# Side-chain preferences of a nanobody against ribosomal protein S9

A helical glutamine of the target, 30S ribosomal protein S9 from Methylobacterium, sits where the CDR1 and CDR3 loops of the starting nanobody meet. All structures and binding outcomes described here are computed predictions, not measurements.

Target sequence: MRNRSFAVRKARKGWGVYCARTGEPVRVNGREQTGLPRETAAELATSLKILAYIQAEFDQRRASNPHTLH

Starting nanobody: EVQLVESGGGLVQPGGSLTLSCAASGSLSGIDVMAWYRQAPGKKRELVAGISSGGGTYYMDSVKGRFTISRDNAKNSVYLQMNSLRAEDTAVYYCAAFELGWGRGTPITLYWGQGTLVTVSS

Folding the sequences together gives this model.
């Protein structure tokens, strides 16, 4: 399943938050989010999921508006 | 590459109002969502409100009807209008920006500001 979702995965040193689509770690202020405590990674992933939901909701509405000729 | 600077925090009495501002350095053209988080002492950082580039909004339940997030793309800024403030709103408030990359191979990136303290006390 390749979509705008985030995975929390255990790695060699703690936990990381990854883009499920690309497998790349997410970044916060330029820092890859790996090596985190499990709960910290889960909280970040939850926040990112809500933020991605906000963006997806808007994109879906624009795509569904048939009077726009763009 | 995007830096965020919050302002507008301070000491306010219960029932009062504050407007938080977040100015971004650099272009927001790649930013998909701007948001405000807060963290009270001894508590986890929590998402308070968010706004997408196209104007979609989100609010946590405890602030609905009291807080309003807005965005001014021309000024590279996002705002949080906080009304009817309560003691439990006391926290450091953080501005955040979220870049999805949209399949261009760009890492998914979240930028944080340094935070601005809001204290609601008699």
């Amino acid at each position: 399943m390749r979509n705008r979702s985030f995975a929390v995965r255990k790695a060699r040193k703690g936990w990381g938050v990854y883009c499920a689509r690309t497998g790349e770690p997410v970044r916060v202020n330029g820092r890859e989010q790996t090596g985190l405590p499990r709960e910290t990674a889960a909280e970040l992933a939850t926040s990112l999921k809500i933020l991605a939901y906000i963006q997806a909701e808007f994109d879906q509405r624009r795509a569904s508006n048939p009077h726009t000729l763009h | 590459e995007v830096q965020l600077v919050e302002s507008g925090g301070g000491l306010v009495q219960p029932g009062g109002s504050l407007t938080l501002s977040c100015a971004a350095s650099g272009s927001l053209s790649g930013i998909d969502v701007m948001a405000w988080y807060r963290q009270a002492p001894g508590k986890k950082r929590e998402l308070v409100a968010g706004i997408s580039s196209g104007g979609g909004t989100y609010y946590m339940d405890s602030v609905k009807g009291r807080f309003t997030i807005s965005r001014d793309n021309a000024k590279n800024s996002v705002y949080l209008q906080m009304n009817s403030l309560r003691a439990e709103d006391t926290a450091v408030y953080y501005c955040a920006a979220f870049e999805l990359g949209w399949g261009r191979g760009t890492p998914i990136t979240l930028y944080w500001g340094q935070g601005t303290l809001v204290t609601v006390s008699s």

Numbering is sequential along each chain, not by an antibody scheme, and residues are the binder's unless assigned to the target. The glutamine is target Q55. Nearby, CDR3 covers target L48 and L51 and forms backbone hydrogen bonds with target loop residues R27 and N29. Each trial is compared with the baseline, the best design so far.

## The target helix and neighboring loop

In trial 1, V33A+S52R is a predicted setback for binding. V33 in CDR1 lies against target I54 and Q55, while S52 in CDR2 grazes target Q55 and F58. The variant cannot be placed reliably, so neither mutation can be singled out.

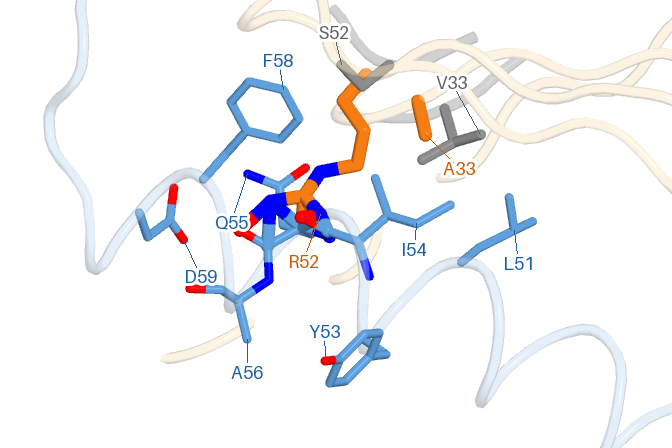
V33A+S52R near target I54, Q55 and F58, with old side chains gray, new ones orange and target residues blue. These views use one predicted model apiece and draw its polar contacts as dashes; the text follows the consensus of the predictions, so the two can differ.

In trial 2, P107G is computed to be binding-neutral. The CDR3 proline rests on target R27, whereas glycine has no stable contact and T109 also leaves that arginine. New contacts from A35 to target L51 and Y37 to target S47 may compensate. Proline stays.

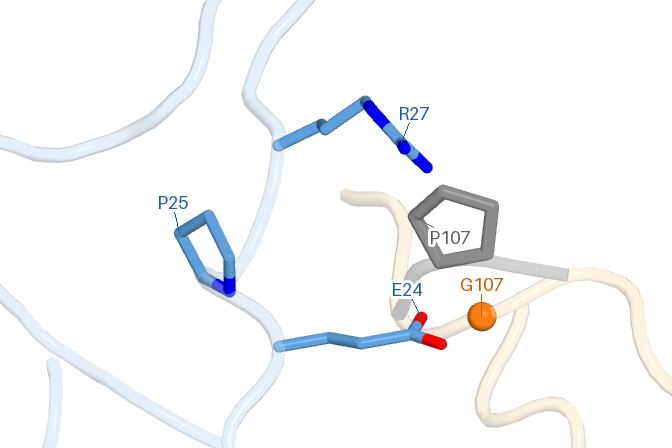
P107G beside target E24, P25 and R27.

Introducing I108N in trial 3 raises predicted affinity. The CDR3 asparagine keeps the backbone bond to target R27 and contact with target F6 and V26, but loses target C19. W102 gains target S5 and F6, suggesting that a less hydrophobic neighbor lets the tryptophan settle differently. I108N is carried forward.

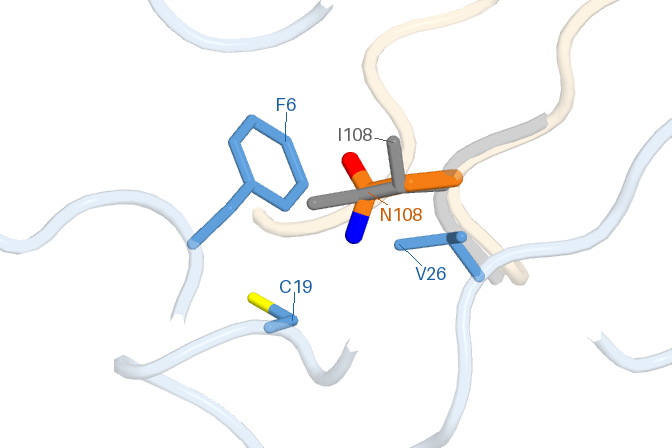
I108N with target F6, C19 and V26.

With F98Y in trial 4, the binder likely ranks below the baseline. The CDR3 ring still meets target L48 and L51 but no longer target F6. A hydroxyl may be poorly accommodated among these nonpolar side chains.

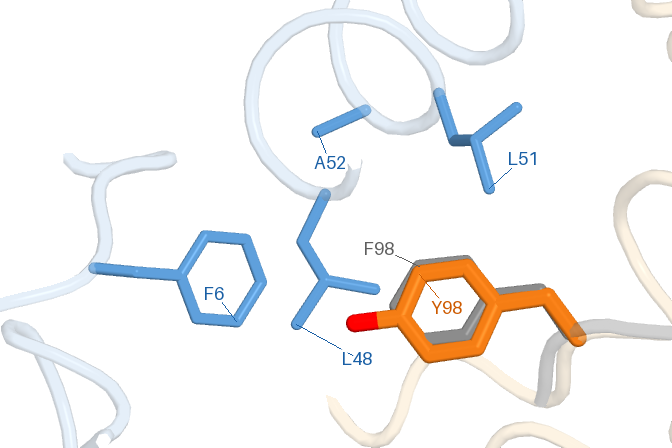
F98Y among target F6, L48, L51 and A52.

In trial 5, L110S is predicted to be strongly unfavorable for binding. Serine preserves the CDR3 backbone bonds to target R27 and N29 but loses leucine's contacts with target V28 and L48. Backbone pairing apparently needs hydrophobic support here.

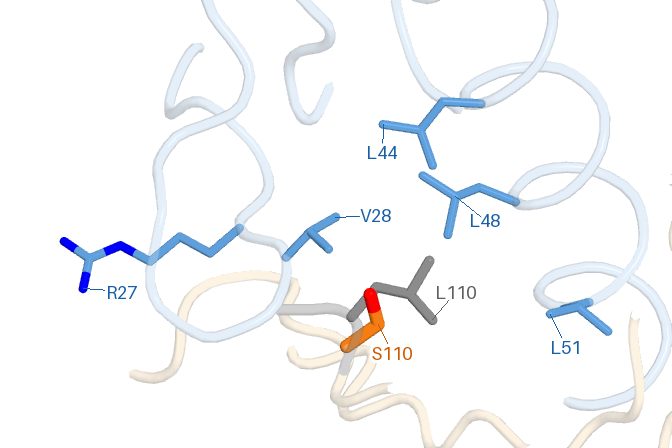
L110S near target R27, V28 and L48.

## CDR1 and CDR2 along the helix

With Y58K in trial 6, affinity will probably increase. The CDR2 tyrosine touches target I50 and I54, and lysine retains only the latter. Its flexible chain can lie on isoleucine while leaving the charge solvated, although the contacts do not explain the gain. Y58K joins the baseline.

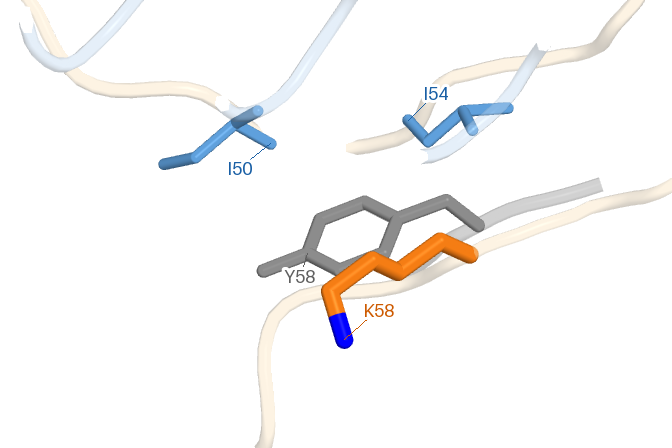
Y58K beside target I50 and I54.

Introduced in trial 7, V33F is a large predicted setback. Valine contacts target L51 and I54, whereas phenylalanine meets target I54, Q55 and F58. Framework residue K44 loses its salt bridges to target E39 and E43, suggesting that the bulky ring shifts the binder on the helix.

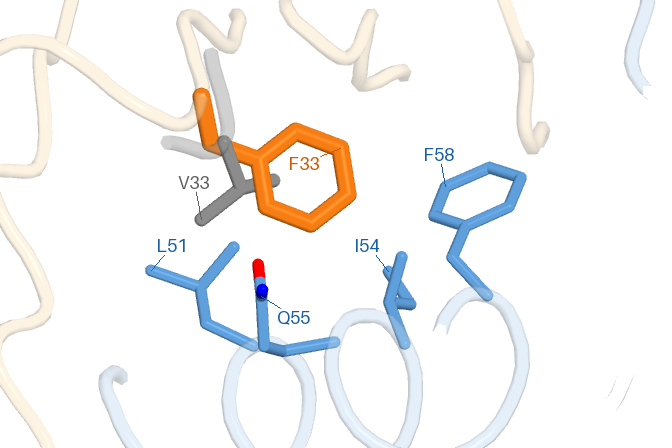
V33F with target L51, I54, Q55 and F58.

In trial 8, G54M+L100I is a computed gain for binding. Methionine in CDR2 lies against target F58, which glycine only brushes, while isoleucine in CDR3 keeps leucine's contacts with target A52 and Q55. W102 gains target R21, and N108 loses target V26. This trial cannot apportion the credit, and both mutations are carried forward.

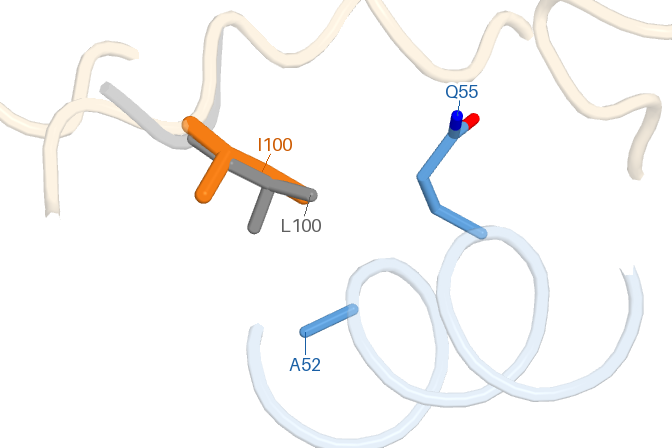
L100I beside target A52 and Q55.

Introducing M54D in trial 9 leaves predicted affinity about the same. Aspartate trades contact with target F58 for a salt bridge to target R62, but also approaches the negative charge of target D59. These effects may cancel, and methionine stays.

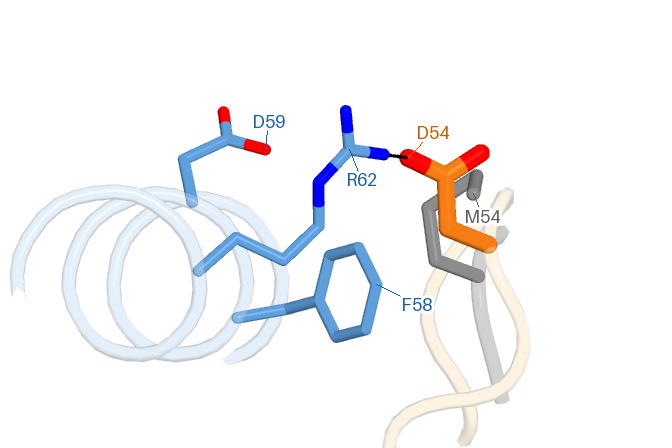
M54D near target F58, D59 and R62.

With I51E+S52G in trial 10, the binder likely ranks alongside the baseline. Either residue at CDR2 position 51 only skims target I54. Glycine largely gives up serine's contacts with target I54, Q55 and F58, while K58 gains target I50, a possible offset. Neither mutation is kept.

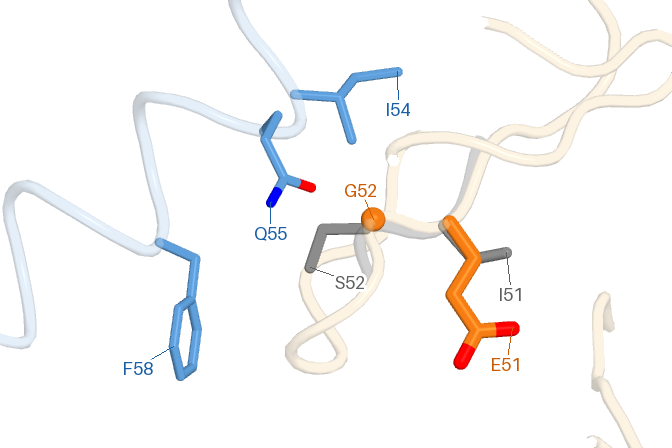
I51E+S52G near target I54, Q55 and F58.

## The target's leucines and isoleucines

In trial 11, L110Q is predicted to be strongly unfavorable. No reliable binding arrangement emerges, so its contacts are unknown. As with serine, a polar side chain seems a poor substitute for leucine against target V28 and L48.

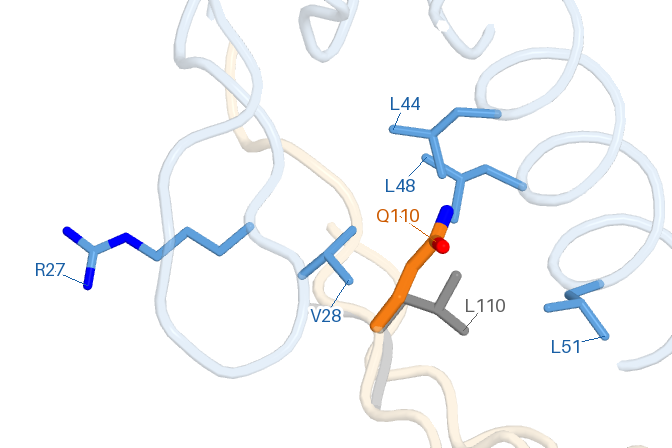
L110Q laid onto the earlier design's pose, near target V28 and L48.

With F98V in trial 12, affinity will probably decrease sharply. Phenylalanine spans target F6, L48 and L51, whereas valine reaches only the last. Together with the tyrosine result, this suggests a space suited to a large, wholly nonpolar side chain.

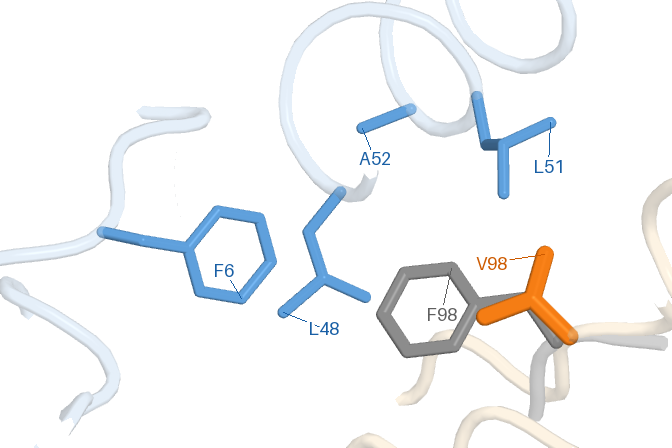
F98V among target F6, L48, L51 and A52.

Introduced in trial 13, V33I is a modelled setback for binding. Isoleucine keeps target L51 and I54 and adds target Q55, but S52 loses target I54. Even one extra carbon may crowd this position, a milder version of the phenylalanine result.

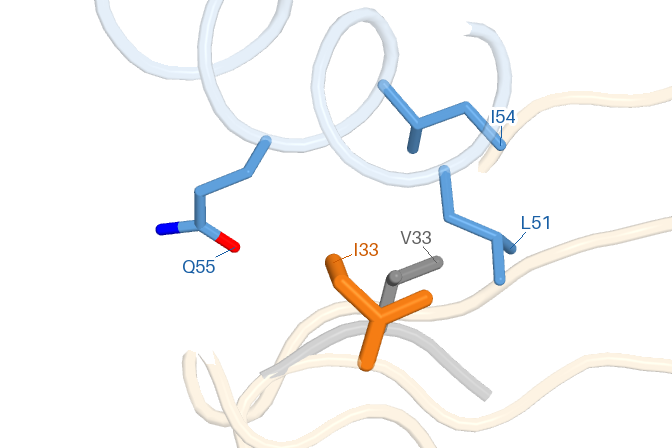
V33I beside target L51, I54 and Q55.

In trial 14, K58Y is a large predicted loss for binding. Both side chains touch target I54, and the variant gains contacts elsewhere, including L47 with target I50. The contacts do not explain the loss, but the reversal supports the preference for lysine seen in trial 6.

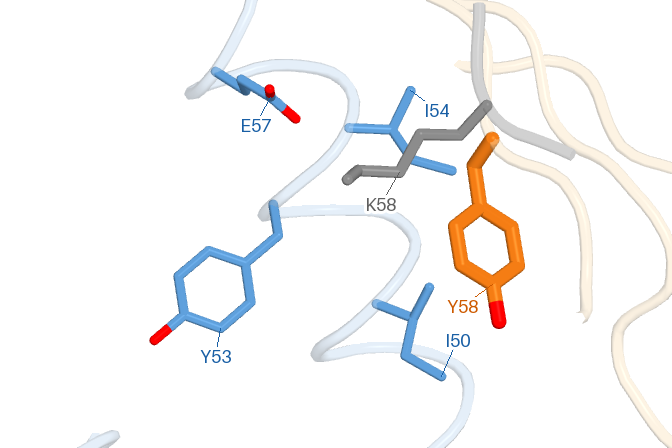
K58Y near target I50, Y53, I54 and E57.

## The flanks and center of the site

Introducing G50K+N108M in trial 15 greatly lowers predicted affinity. Where glycine in CDR2 grazes target I54, lysine presses against it and hydrogen-bonds to the backbone of target I50. Methionine adds target C19 and V26 to asparagine's contacts, while W102 loses target F6 and R21. Crowding at either site is plausible, but the two mutations are not tested separately.

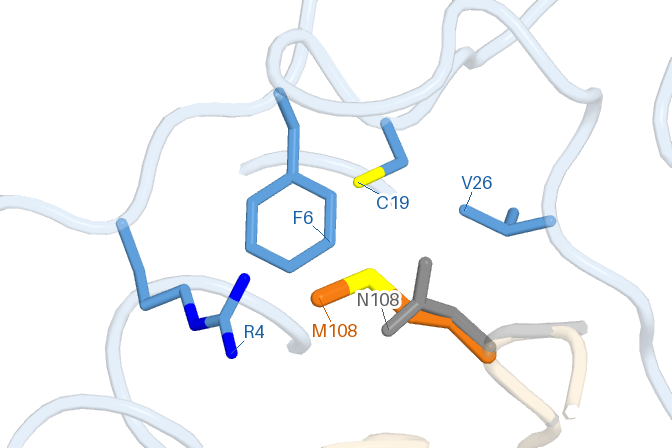
N108M with target R4, F6, C19 and V26.

With M54G in trial 16, the binder likely ranks level with the baseline. Glycine gives up target F58 and only brushes target D59. Methionine therefore appears dispensable, pointing to L100I as the probable source of the gain in trial 8. The baseline retains M54.

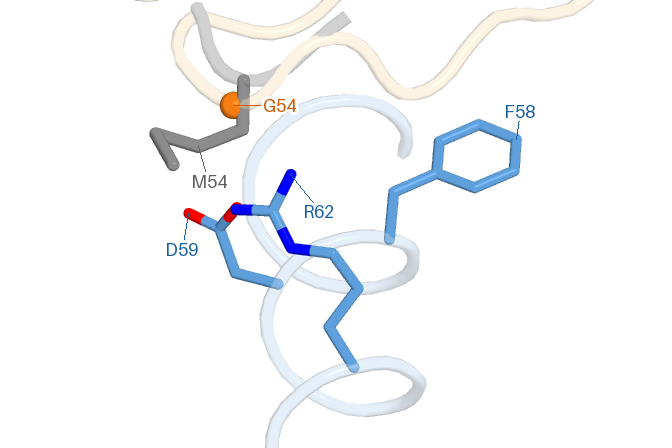
M54G near target F58, D59 and R62.

In trial 17, T109R+Y111L is computed to be strongly unfavorable. In CDR3, threonine's contact with target R27 becomes marginal with arginine, possibly through charge repulsion. Position 111 hardly meets target N29 before or after, and either mutation could be responsible.

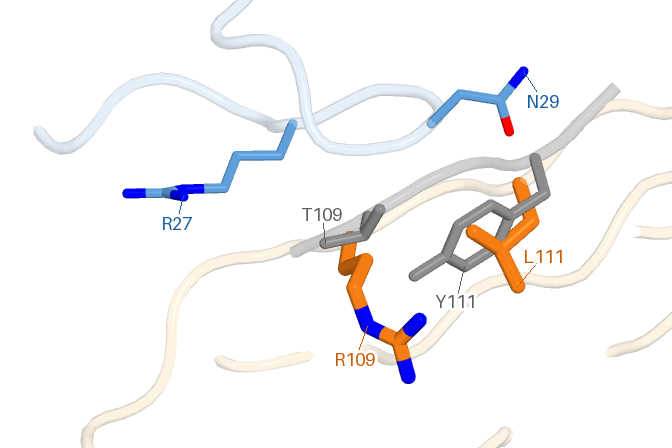
T109R+Y111L beside target R27 and N29.

With Y111D in trial 18, affinity will probably fall steeply. The variant has no dependable placement, and tyrosine's faint contact with target N29 does not explain the loss. The ring may instead support the conformation of CDR3, which would also fit trial 17.

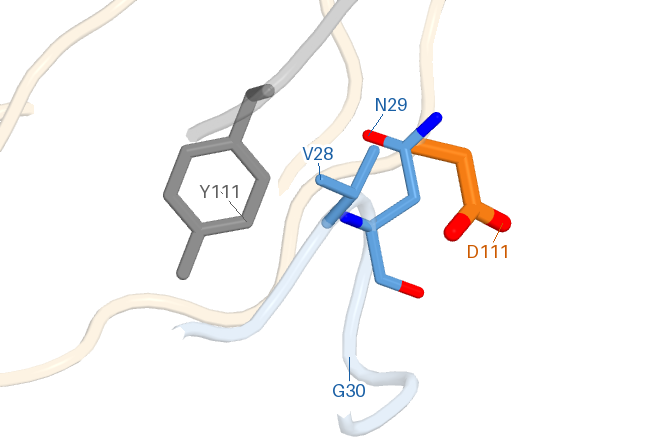
Y111D laid onto the earlier design's pose, near target V28, N29 and G30.

Introduced in trial 19, V33I+F98V is a large predicted setback. Position 33 keeps target L51 but exchanges target I54 for Q55, while position 98 loses target F6 and L48. Each mutation is unfavorable alone, and added bulk in CDR1 apparently cannot replace the missing ring.

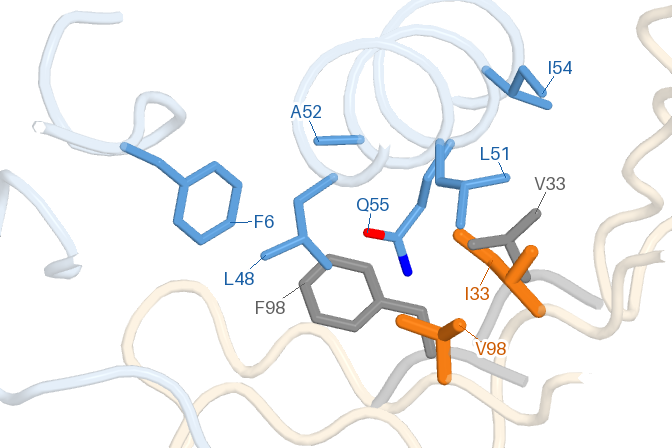
V33I+F98V with target F6, L48, L51, I54 and Q55.

## The interface as a whole

The best design is that of trial 8, which carries G54M+Y58K+L100I+I108N. It ranks far above the starting nanobody in predicted binding, and its interface is modelled with confidence.

Final nanobody: EVQLVESGGGLVQPGGSLTLSCAASGSLSGIDVMAWYRQAPGKKRELVAGISSMGGTKYMDSVKGRFTISRDNAKNSVYLQMNSLRAEDTAVYYCAAFEIGWGRGTPNTLYWGQGTLVTVSS

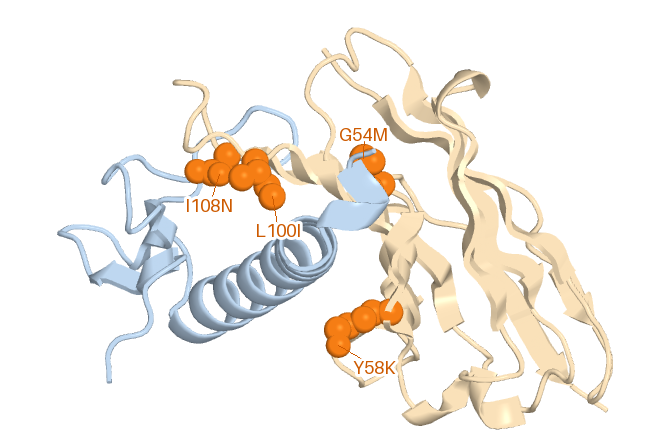
The final complex, with the target pale blue, the binder pale orange and side chains that differ from the start as orange spheres.

The predictions favor a closely fitted hydrophobic center. F98 supplies a nonpolar ring across target F6, L48 and L51, and L110 covers target V28 and L48 while its backbone pairs with target R27 and N29. A compact V33 suits target L51 and I54, and W102 extends the interface over target F6, C19 and R21.

Around this center, they favor a small polar asparagine at binder position 108, lysine over tyrosine at 58, tyrosine at 111 and probably isoleucine over leucine at 100. Position 54 tolerates quite different side chains. The changes to avoid, according to the predictions, are extra bulk at 33, a small or hydroxyl-bearing residue at 98, polar side chains at 110 and loss of the ring at 111. Added contacts alone are a poor guide to predicted binding against this target.